Target, thioredoxin 1 from the Pseudomonas syringae group: MSVIVVNDDEFVKALEKKPPFLLAEFSRPGKNTFGEDDYSTRTGKIMDDLALEYDGKVVILRLPMESCEKTVKAYNVESVPTVIFFKQGERLETVTDFHLKFWFKTRLNEWLAQE

Starting antibody Fv, with VH and VL each numbered sequentially: VH: QVQLVQSGAEVKKPGASVKVSCKASGYNITKYFMSWVRQAPGQGLEWMGVILSDGLPLYAQKLQGRVTMTTDTSTSTAYMELRSLRSDDTAVYYCARFTLRGLDVWGQGTTVTVSS VL: DIQMTQSPSSLSASVGDRVTITCRASEDVDDYLSWYQQKPGKAPKLLIYAGSRLHTGVPSRFSGSGSGTDFTLTISSLQPEDFATYYCQQFYDGITFGQGTKLEIK

Predicted structure:
Amino acid sequence: MSVIVVNDDEFVKALEKKPPFLLAEFSRPGKNTFGEDDYSTRTGKIMDDLALEYDGKVVILRLPMESCEKTVKAYNVESVPTVIFFKQGERLETVTDFHLKFWFKTRLNEWLAQE
Amino acid sequence: QVQLVQSGAEVKKPGASVKVSCKASGYNITKYFMSWVRQAPGQGLEWMGVILSDGLPLYAQKLQGRVTMTTDTSTSTAYMELRSLRSDDTAVYYCARFTLRGLDVWGQGTTVTVSS
Amino acid sequence: DIQMTQSPSSLSASVGDRVTITCRASEDVDDYLSWYQQKPGKAPKLLIYAGSRLHTGVPSRFSGSGSGTDFTLTISSLQPEDFATYYCQQFYDGITFGQGTKLEIK
């Protein structure tokens, strides 16, 4: 449905359910030096849209860096935005740096088509 | 310094295919998406699709099934092939580098004429 | 699909005039909106990105404003070389162009 904001423990529980496809968005939202939304904030908006568009097909979780220190360490997340794709609870792909919405849609549609 | 140079004009009959090339120089083609845009005579710009550096292309719904976009990284060249040509495919075809600024560098255009 | 509607479709203006062209998106595109200028027989070129930012080498008489669904391109003092067709384009979800605005110099 919507993006679900989780902490370390909630993320582990969500992953243990082995949803067919899950996106983990690691976030630290803010503004750049020009007062514009930074790339983490922009990625969050993209994830919000994708959660609605892929409802019932892809689970999307938001992991605030400050609330998910164990998970950040476990997956060696060094920057935001970072989005990790999981298939059946296992890491499929790690995407760093900002990417546009249609990039994510192309990747998601590719994965969904392989089912 | 960044430059996109397209192949020359093509004249085709209905039912044929055309493949337009777009050679990139001055940047790493694998770091940016390439979009294709066409413009029929006297008409506006029509987006055809975009090829992602490491994924499947995304095509305009109108062209699904008739268009193929590819990249040859060894030659820094993008390709767009349009099949089953019709007279209303007559247009100038552009490649353009796609970034967070939109389409920031354009090729010179390739005129494709489809006539019997 | 996100539709982009430009207004007006064409206009005539005199050198020195202030010209305003609008672009409306059918859905919120945030600031993923660019403006292009195309002269006859030439490829388009980027003028404005992120709704309001001036691309390198574009004269300061060009400006853009807006976010979300309503965007405006302004030419503060029209010059003879500004005769062209102008397009807006969103790229938040797919890529969609406005139908274009033809600007004629009186």

All structures and mutation effects here come from computation, not from experiment.

## Step 1: VL 31 and 91

The variant VL D31Q + F91V is predicted to bind more loosely than the parent, here the starting design, and is dropped. VL Asp31 forms a salt bridge with target Arg42, whereas neutral Gln hydrogen-bonds to target Asp37. VL Phe91 rests against target Leu100; the smaller Val loses that contact and makes a backbone hydrogen bond to Arg42. The pose also shifts, rearranging several VH contacts, so the cost may not be purely local.

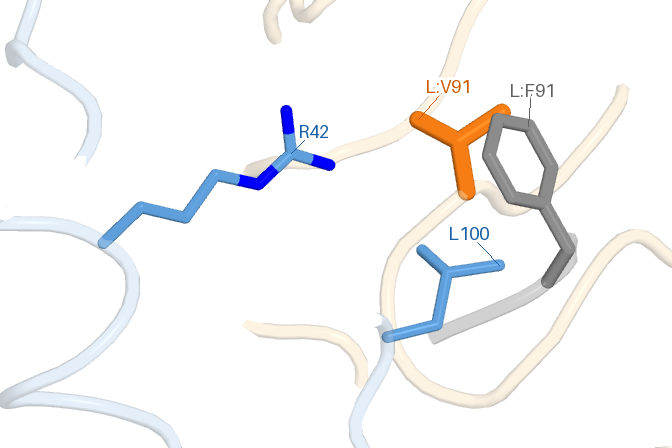
VL F91V with target Arg42 and Leu100, showing the old side chain in gray, the new one in orange and target residues in blue. Here and below, any dashes link polar atoms that lie close in one sampled model; the text goes by what most predictions agree on, which may be fewer bonds.

## Step 2: VH 54 and 56

Once VH D54M + L56Y is in the sequence, predicted affinity is about unchanged, and the parent stays. In CDR-H2, Asp54 only grazes target Trp103 and Arg107, and Met finds no lasting partner. VH Tyr56 covers target Thr106 and Glu110 as Leu does, so the larger ring appears to add little.

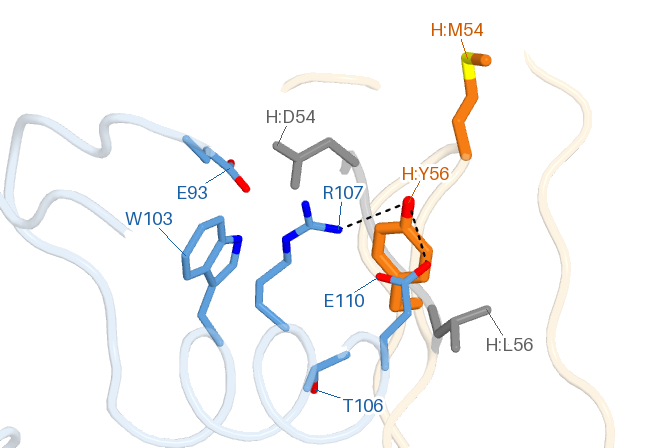
VH D54M + L56Y with target Trp103, Thr106, Arg107 and Glu110.

## Step 3: VH 58 and 100

Put simply, VH L58I + L100Y is expected to make the binder stick less tightly, and is not kept. VH Ile58 preserves the contact with target Phe102. In CDR-H3, however, VH Leu100 nestles against target Tyr39, Phe98 and Leu100, and Tyr holds none of them steadily. This hydrophobic patch probably fits leucine better than a long, polar-tipped ring.

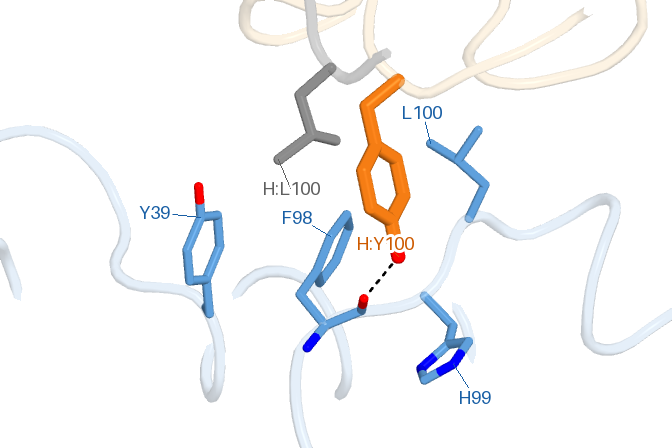
VH L100Y with target Tyr39, Phe98, His99 and Leu100.

## Step 4: VH 53 and VL 53

The VH S53E + VL R53K mutant is predicted to bind more avidly, and becomes the parent. VH Ser53 has no stable contact, while the longer, acidic Glu reaches target Trp103 with a hydrogen bond and Arg107 with a salt bridge. VL Lys53 keeps the salt bridge that Arg makes with target Glu36. The new VH contacts are a plausible source of the gain, though neither mutation is tested alone.

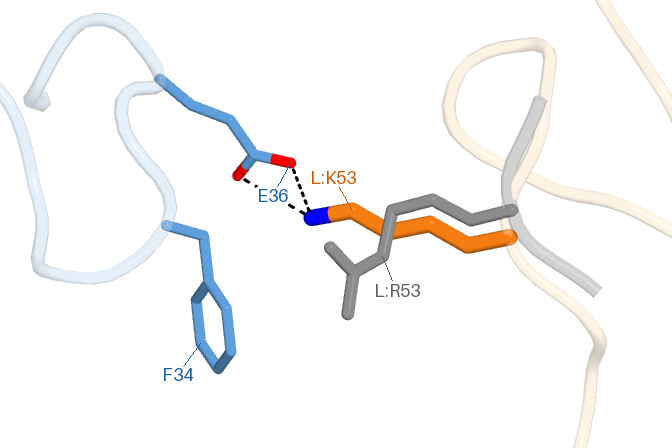
VL R53K with target Phe34 and Glu36.

## Step 5: VH 53 and 57

The binder is altered by VH E53W + P57H. Its modelled grip stays about as it was, and the parent is retained. VH Trp53 gives up the bonds to target Trp103 and Arg107, while VH His57, like Pro, merely brushes target Thr106. VH Leu52 and Leu58 lose packing too. The contacts do not explain why these losses cost so little.

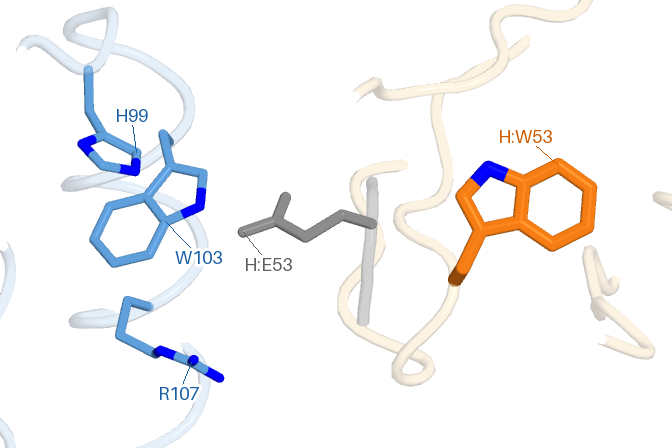
VH E53W with target His99, Trp103 and Arg107.

## Step 6: VH 56 and 100

For VH L56F + L100S, the prediction is far looser binding, so the parent stands. VH Leu56 lies across target Thr106, Arg107 and Glu110, but Phe keeps only Glu110. Small, polar Ser at VH 100 abandons target Phe98 and Leu100, and the hydrogen bond from VL Tyr32 to target Arg42 also goes. Reduced hydrophobic burial probably contributes.

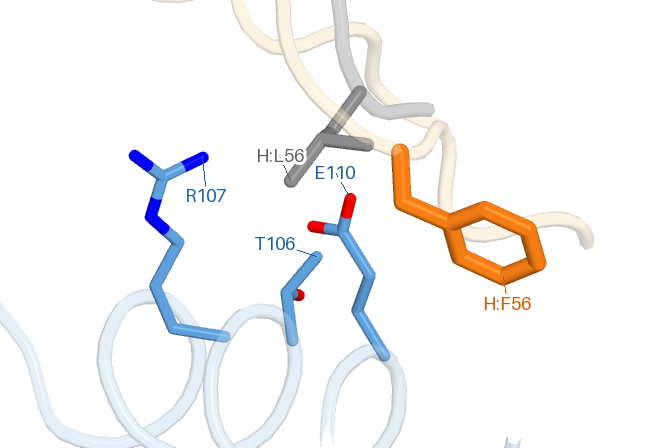
VH L56F with target Thr106, Arg107 and Glu110.

## Step 7: VH 56 and VL 32

With VH L56V + VL Y32E in place, computed affinity is much lower, and the pair is discarded. The shorter VH Val56 hardly reaches target Thr106, Arg107 and Glu110. VL Tyr32 does two jobs, hydrogen-bonding to target Arg42 and laying its ring on Phe98 and Leu100. Glu forms a salt bridge with Arg42, which apparently cannot make up for the packing lost at the two sites.

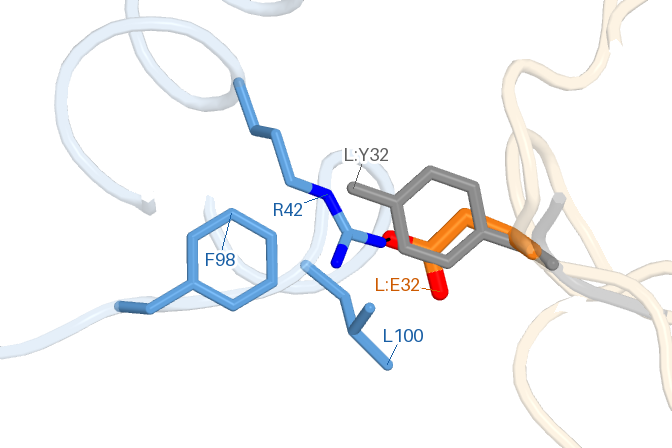
VL Y32E with target Arg42, Phe98 and Leu100.

## Step 8: VH 53 and VL 32

VH E53D + VL Y32L makes the binder stick less tightly in the model, and is not carried forward. One carbon shorter than Glu, VH Asp53 loses the bonds to target Trp103 and Arg107. VL Leu32 still meets target Leu100, but misses Phe98 and has no hydroxyl for Arg42, suggesting that hydrophobicity alone does not replace tyrosine.

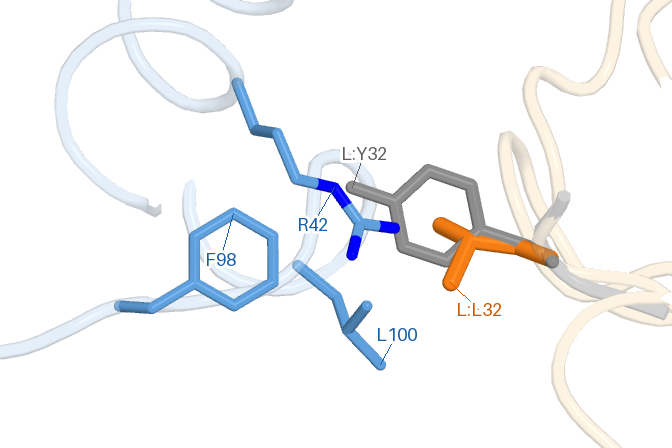
VL Y32L with target Arg42, Phe98 and Leu100.

## Step 9: VH 54 and VL 31

The VH D54L + VL D31Y mutant is expected to bind less avidly than the parent, which stays. In this parent both aspartates form salt bridges, VH Asp54 with target Arg107 and VL Asp31 with target Arg42. Leu only leans on Arg107, Tyr finds no steady partner, and neighbouring VL Tyr32 loses its hydrogen bond to Arg42. Lost charge pairing is the likely cost.

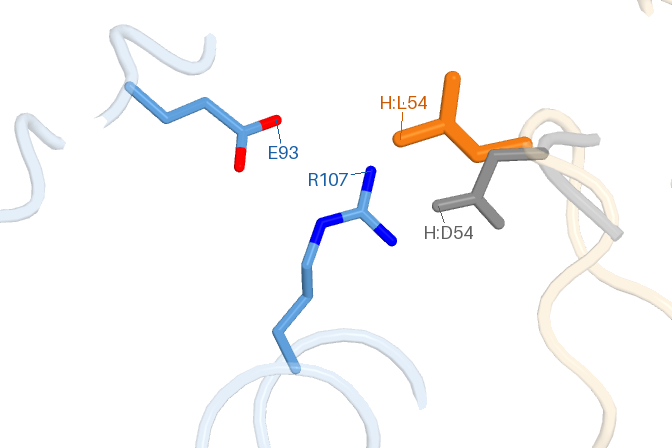
VH D54L with target Glu93 and Arg107.

## Step 10: VH 33 and 58

The binder takes on VH F33M + L58F. Its predicted grip tightens, making this the new parent. VH Phe33, in CDR-H1, sits against target Trp103 in the outgoing parent, whereas flexible Met settles on Phe102. VH Phe58 keeps leucine's contact with target Phe102 and adds Thr106. The pair may improve the fit around Phe102, but their shares cannot be separated.

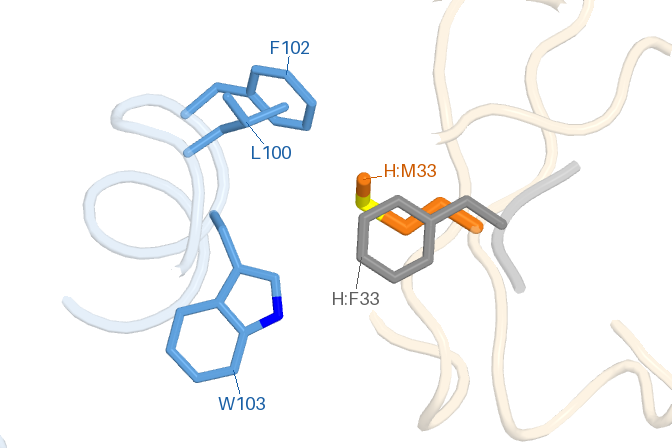
VH F33M with target Leu100, Phe102 and Trp103.

## Step 11: VH 53 and VL 93

The variant VH E53Y + VL D93T is modelled as a far looser binder, and is dropped. VH Tyr53 trades the hydrogen bond to target Trp103 for contact with His99. VL Asp93, although close to the like-charged target Glu53, bridges to target Lys101 and Lys105; Thr offers only a hydrogen bond to Lys105. The salt bridge from VH Asp54 to target Arg107 also disappears, so weaker electrostatic pairing is a reasonable explanation.

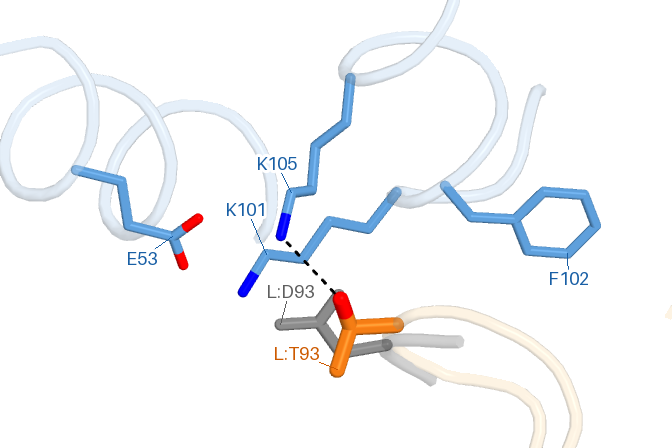
VL D93T with target Glu53, Lys101, Phe102 and Lys105.

## Step 12: VL 31 and 53

Once VL D31A + K53H is introduced, predicted affinity is lower, and the parent is kept. VL Ala31 cannot form the salt bridge to target Arg42, and VL Tyr32 again loses its hydrogen bond there. VL His53 reduces the salt bridge with target Glu36 to a hydrogen bond. Both mutations remove a complementary charge, which probably accounts for the decline.

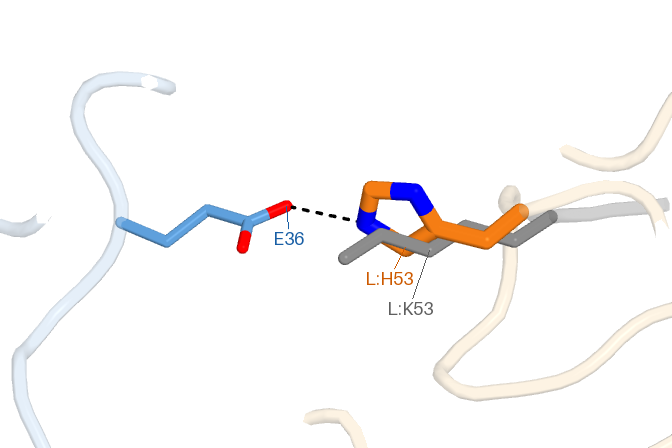
VL K53H with target Glu36.

## Step 13: VH 31 and 58

In the model, VH K31D + F58L leaves the binder sticking much as before, and is not adopted. Neither Lys nor Asp at VH 31 engages the target steadily. Returning VH 58 to Leu keeps target Phe102 but releases Thr106, while VL Ile95 gains contact with Phe102. The ring added in step 10 therefore seems dispensable.

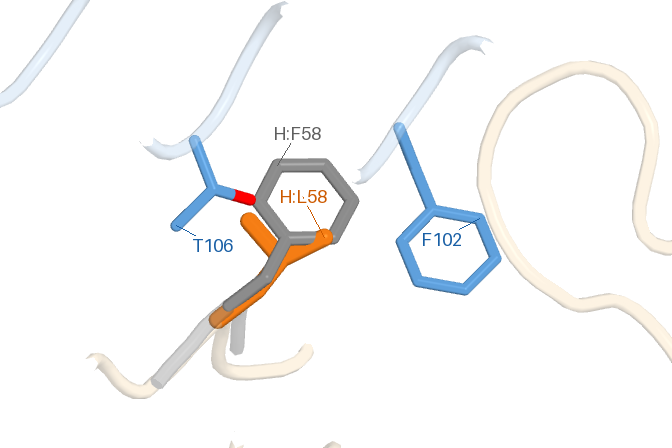
VH F58L with target Phe102 and Thr106.

## Step 14: VH 98 and 100

The VH F98R + L100V mutant is predicted to bind far less avidly, and is set aside. VH Phe98 presses on target Leu100 and Phe102, which Arg only skims. The shorter VH Val100 retains target Phe98 but loses target Leu100. Placing a charge beside this nonpolar patch while thinning its cover is likely unfavorable.

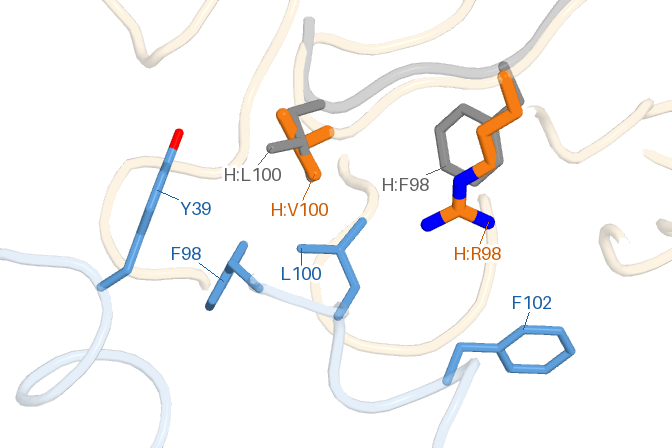
VH F98R + L100V with target Tyr39, Phe98, Leu100 and Phe102.

## Step 15: VH 58 and 98

The binder is altered by VH F58A + F98Q. Its computed grip tightens, and both mutations are kept. VH Ala58 touches target Thr106 but no longer Phe102, while VH Gln98 holds target Phe102 but no longer Leu100. VL Ile95 gains contact with Phe102, yet it does so in step 13 without a net benefit. Removing two rings may ease crowding, but the contacts alone do not explain the gain.

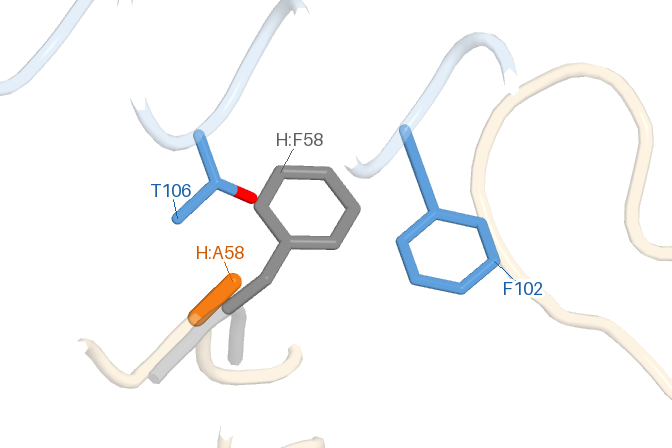
VH F58A with target Phe102 and Thr106.

## The resulting design

The best design carries VH F33M + S53E + L58A + F98Q and VL R53K. It is predicted to bind far better than the start, with a confidently modelled interface.

Its sequence: VH: QVQLVQSGAEVKKPGASVKVSCKASGYNITKYMMSWVRQAPGQGLEWMGVILEDGLPAYAQKLQGRVTMTTDTSTSTAYMELRSLRSDDTAVYYCARQTLRGLDVWGQGTTVTVSS VL: DIQMTQSPSSLSASVGDRVTITCRASEDVDDYLSWYQQKPGKAPKLLIYAGSKLHTGVPSRFSGSGSGTDFTLTISSLQPEDFATYYCQQFYDGITFGQGTKLEIK

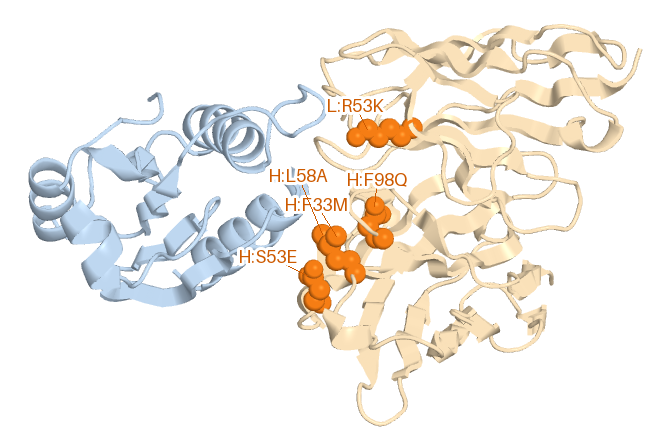
The final complex, with the target in pale blue, the binder in pale orange and side chains that differ from the start as orange spheres.

## What the target wants

The predictions favor close, uncharged packing over target Phe98, Leu100 and Phe102. VH Leu100, VL Tyr32 and VL Phe91 cover the first two, while VH Met33, Val50 and Gln98 and VL Ile95 surround Phe102. Aromatic rings are not needed at VH 58 or 98. Nearby, VH 56 accepts Leu or Tyr.

Around this patch, the models favor complementary charges: VL Asp31 for target Arg42, VL Asp93 for target Lys101 and Lys105, and Lys or Arg at VL 53 for target Glu36. Acids at VH 53 and 54 suit target Trp103 and Arg107, although each is replaced in one variant at no clear cost.

Because mutations come in pairs, individual blame is uncertain. Still, the predictions argue against replacing VH Leu100 or VL Tyr32, removing the VL charges above, or putting Arg at VH 98.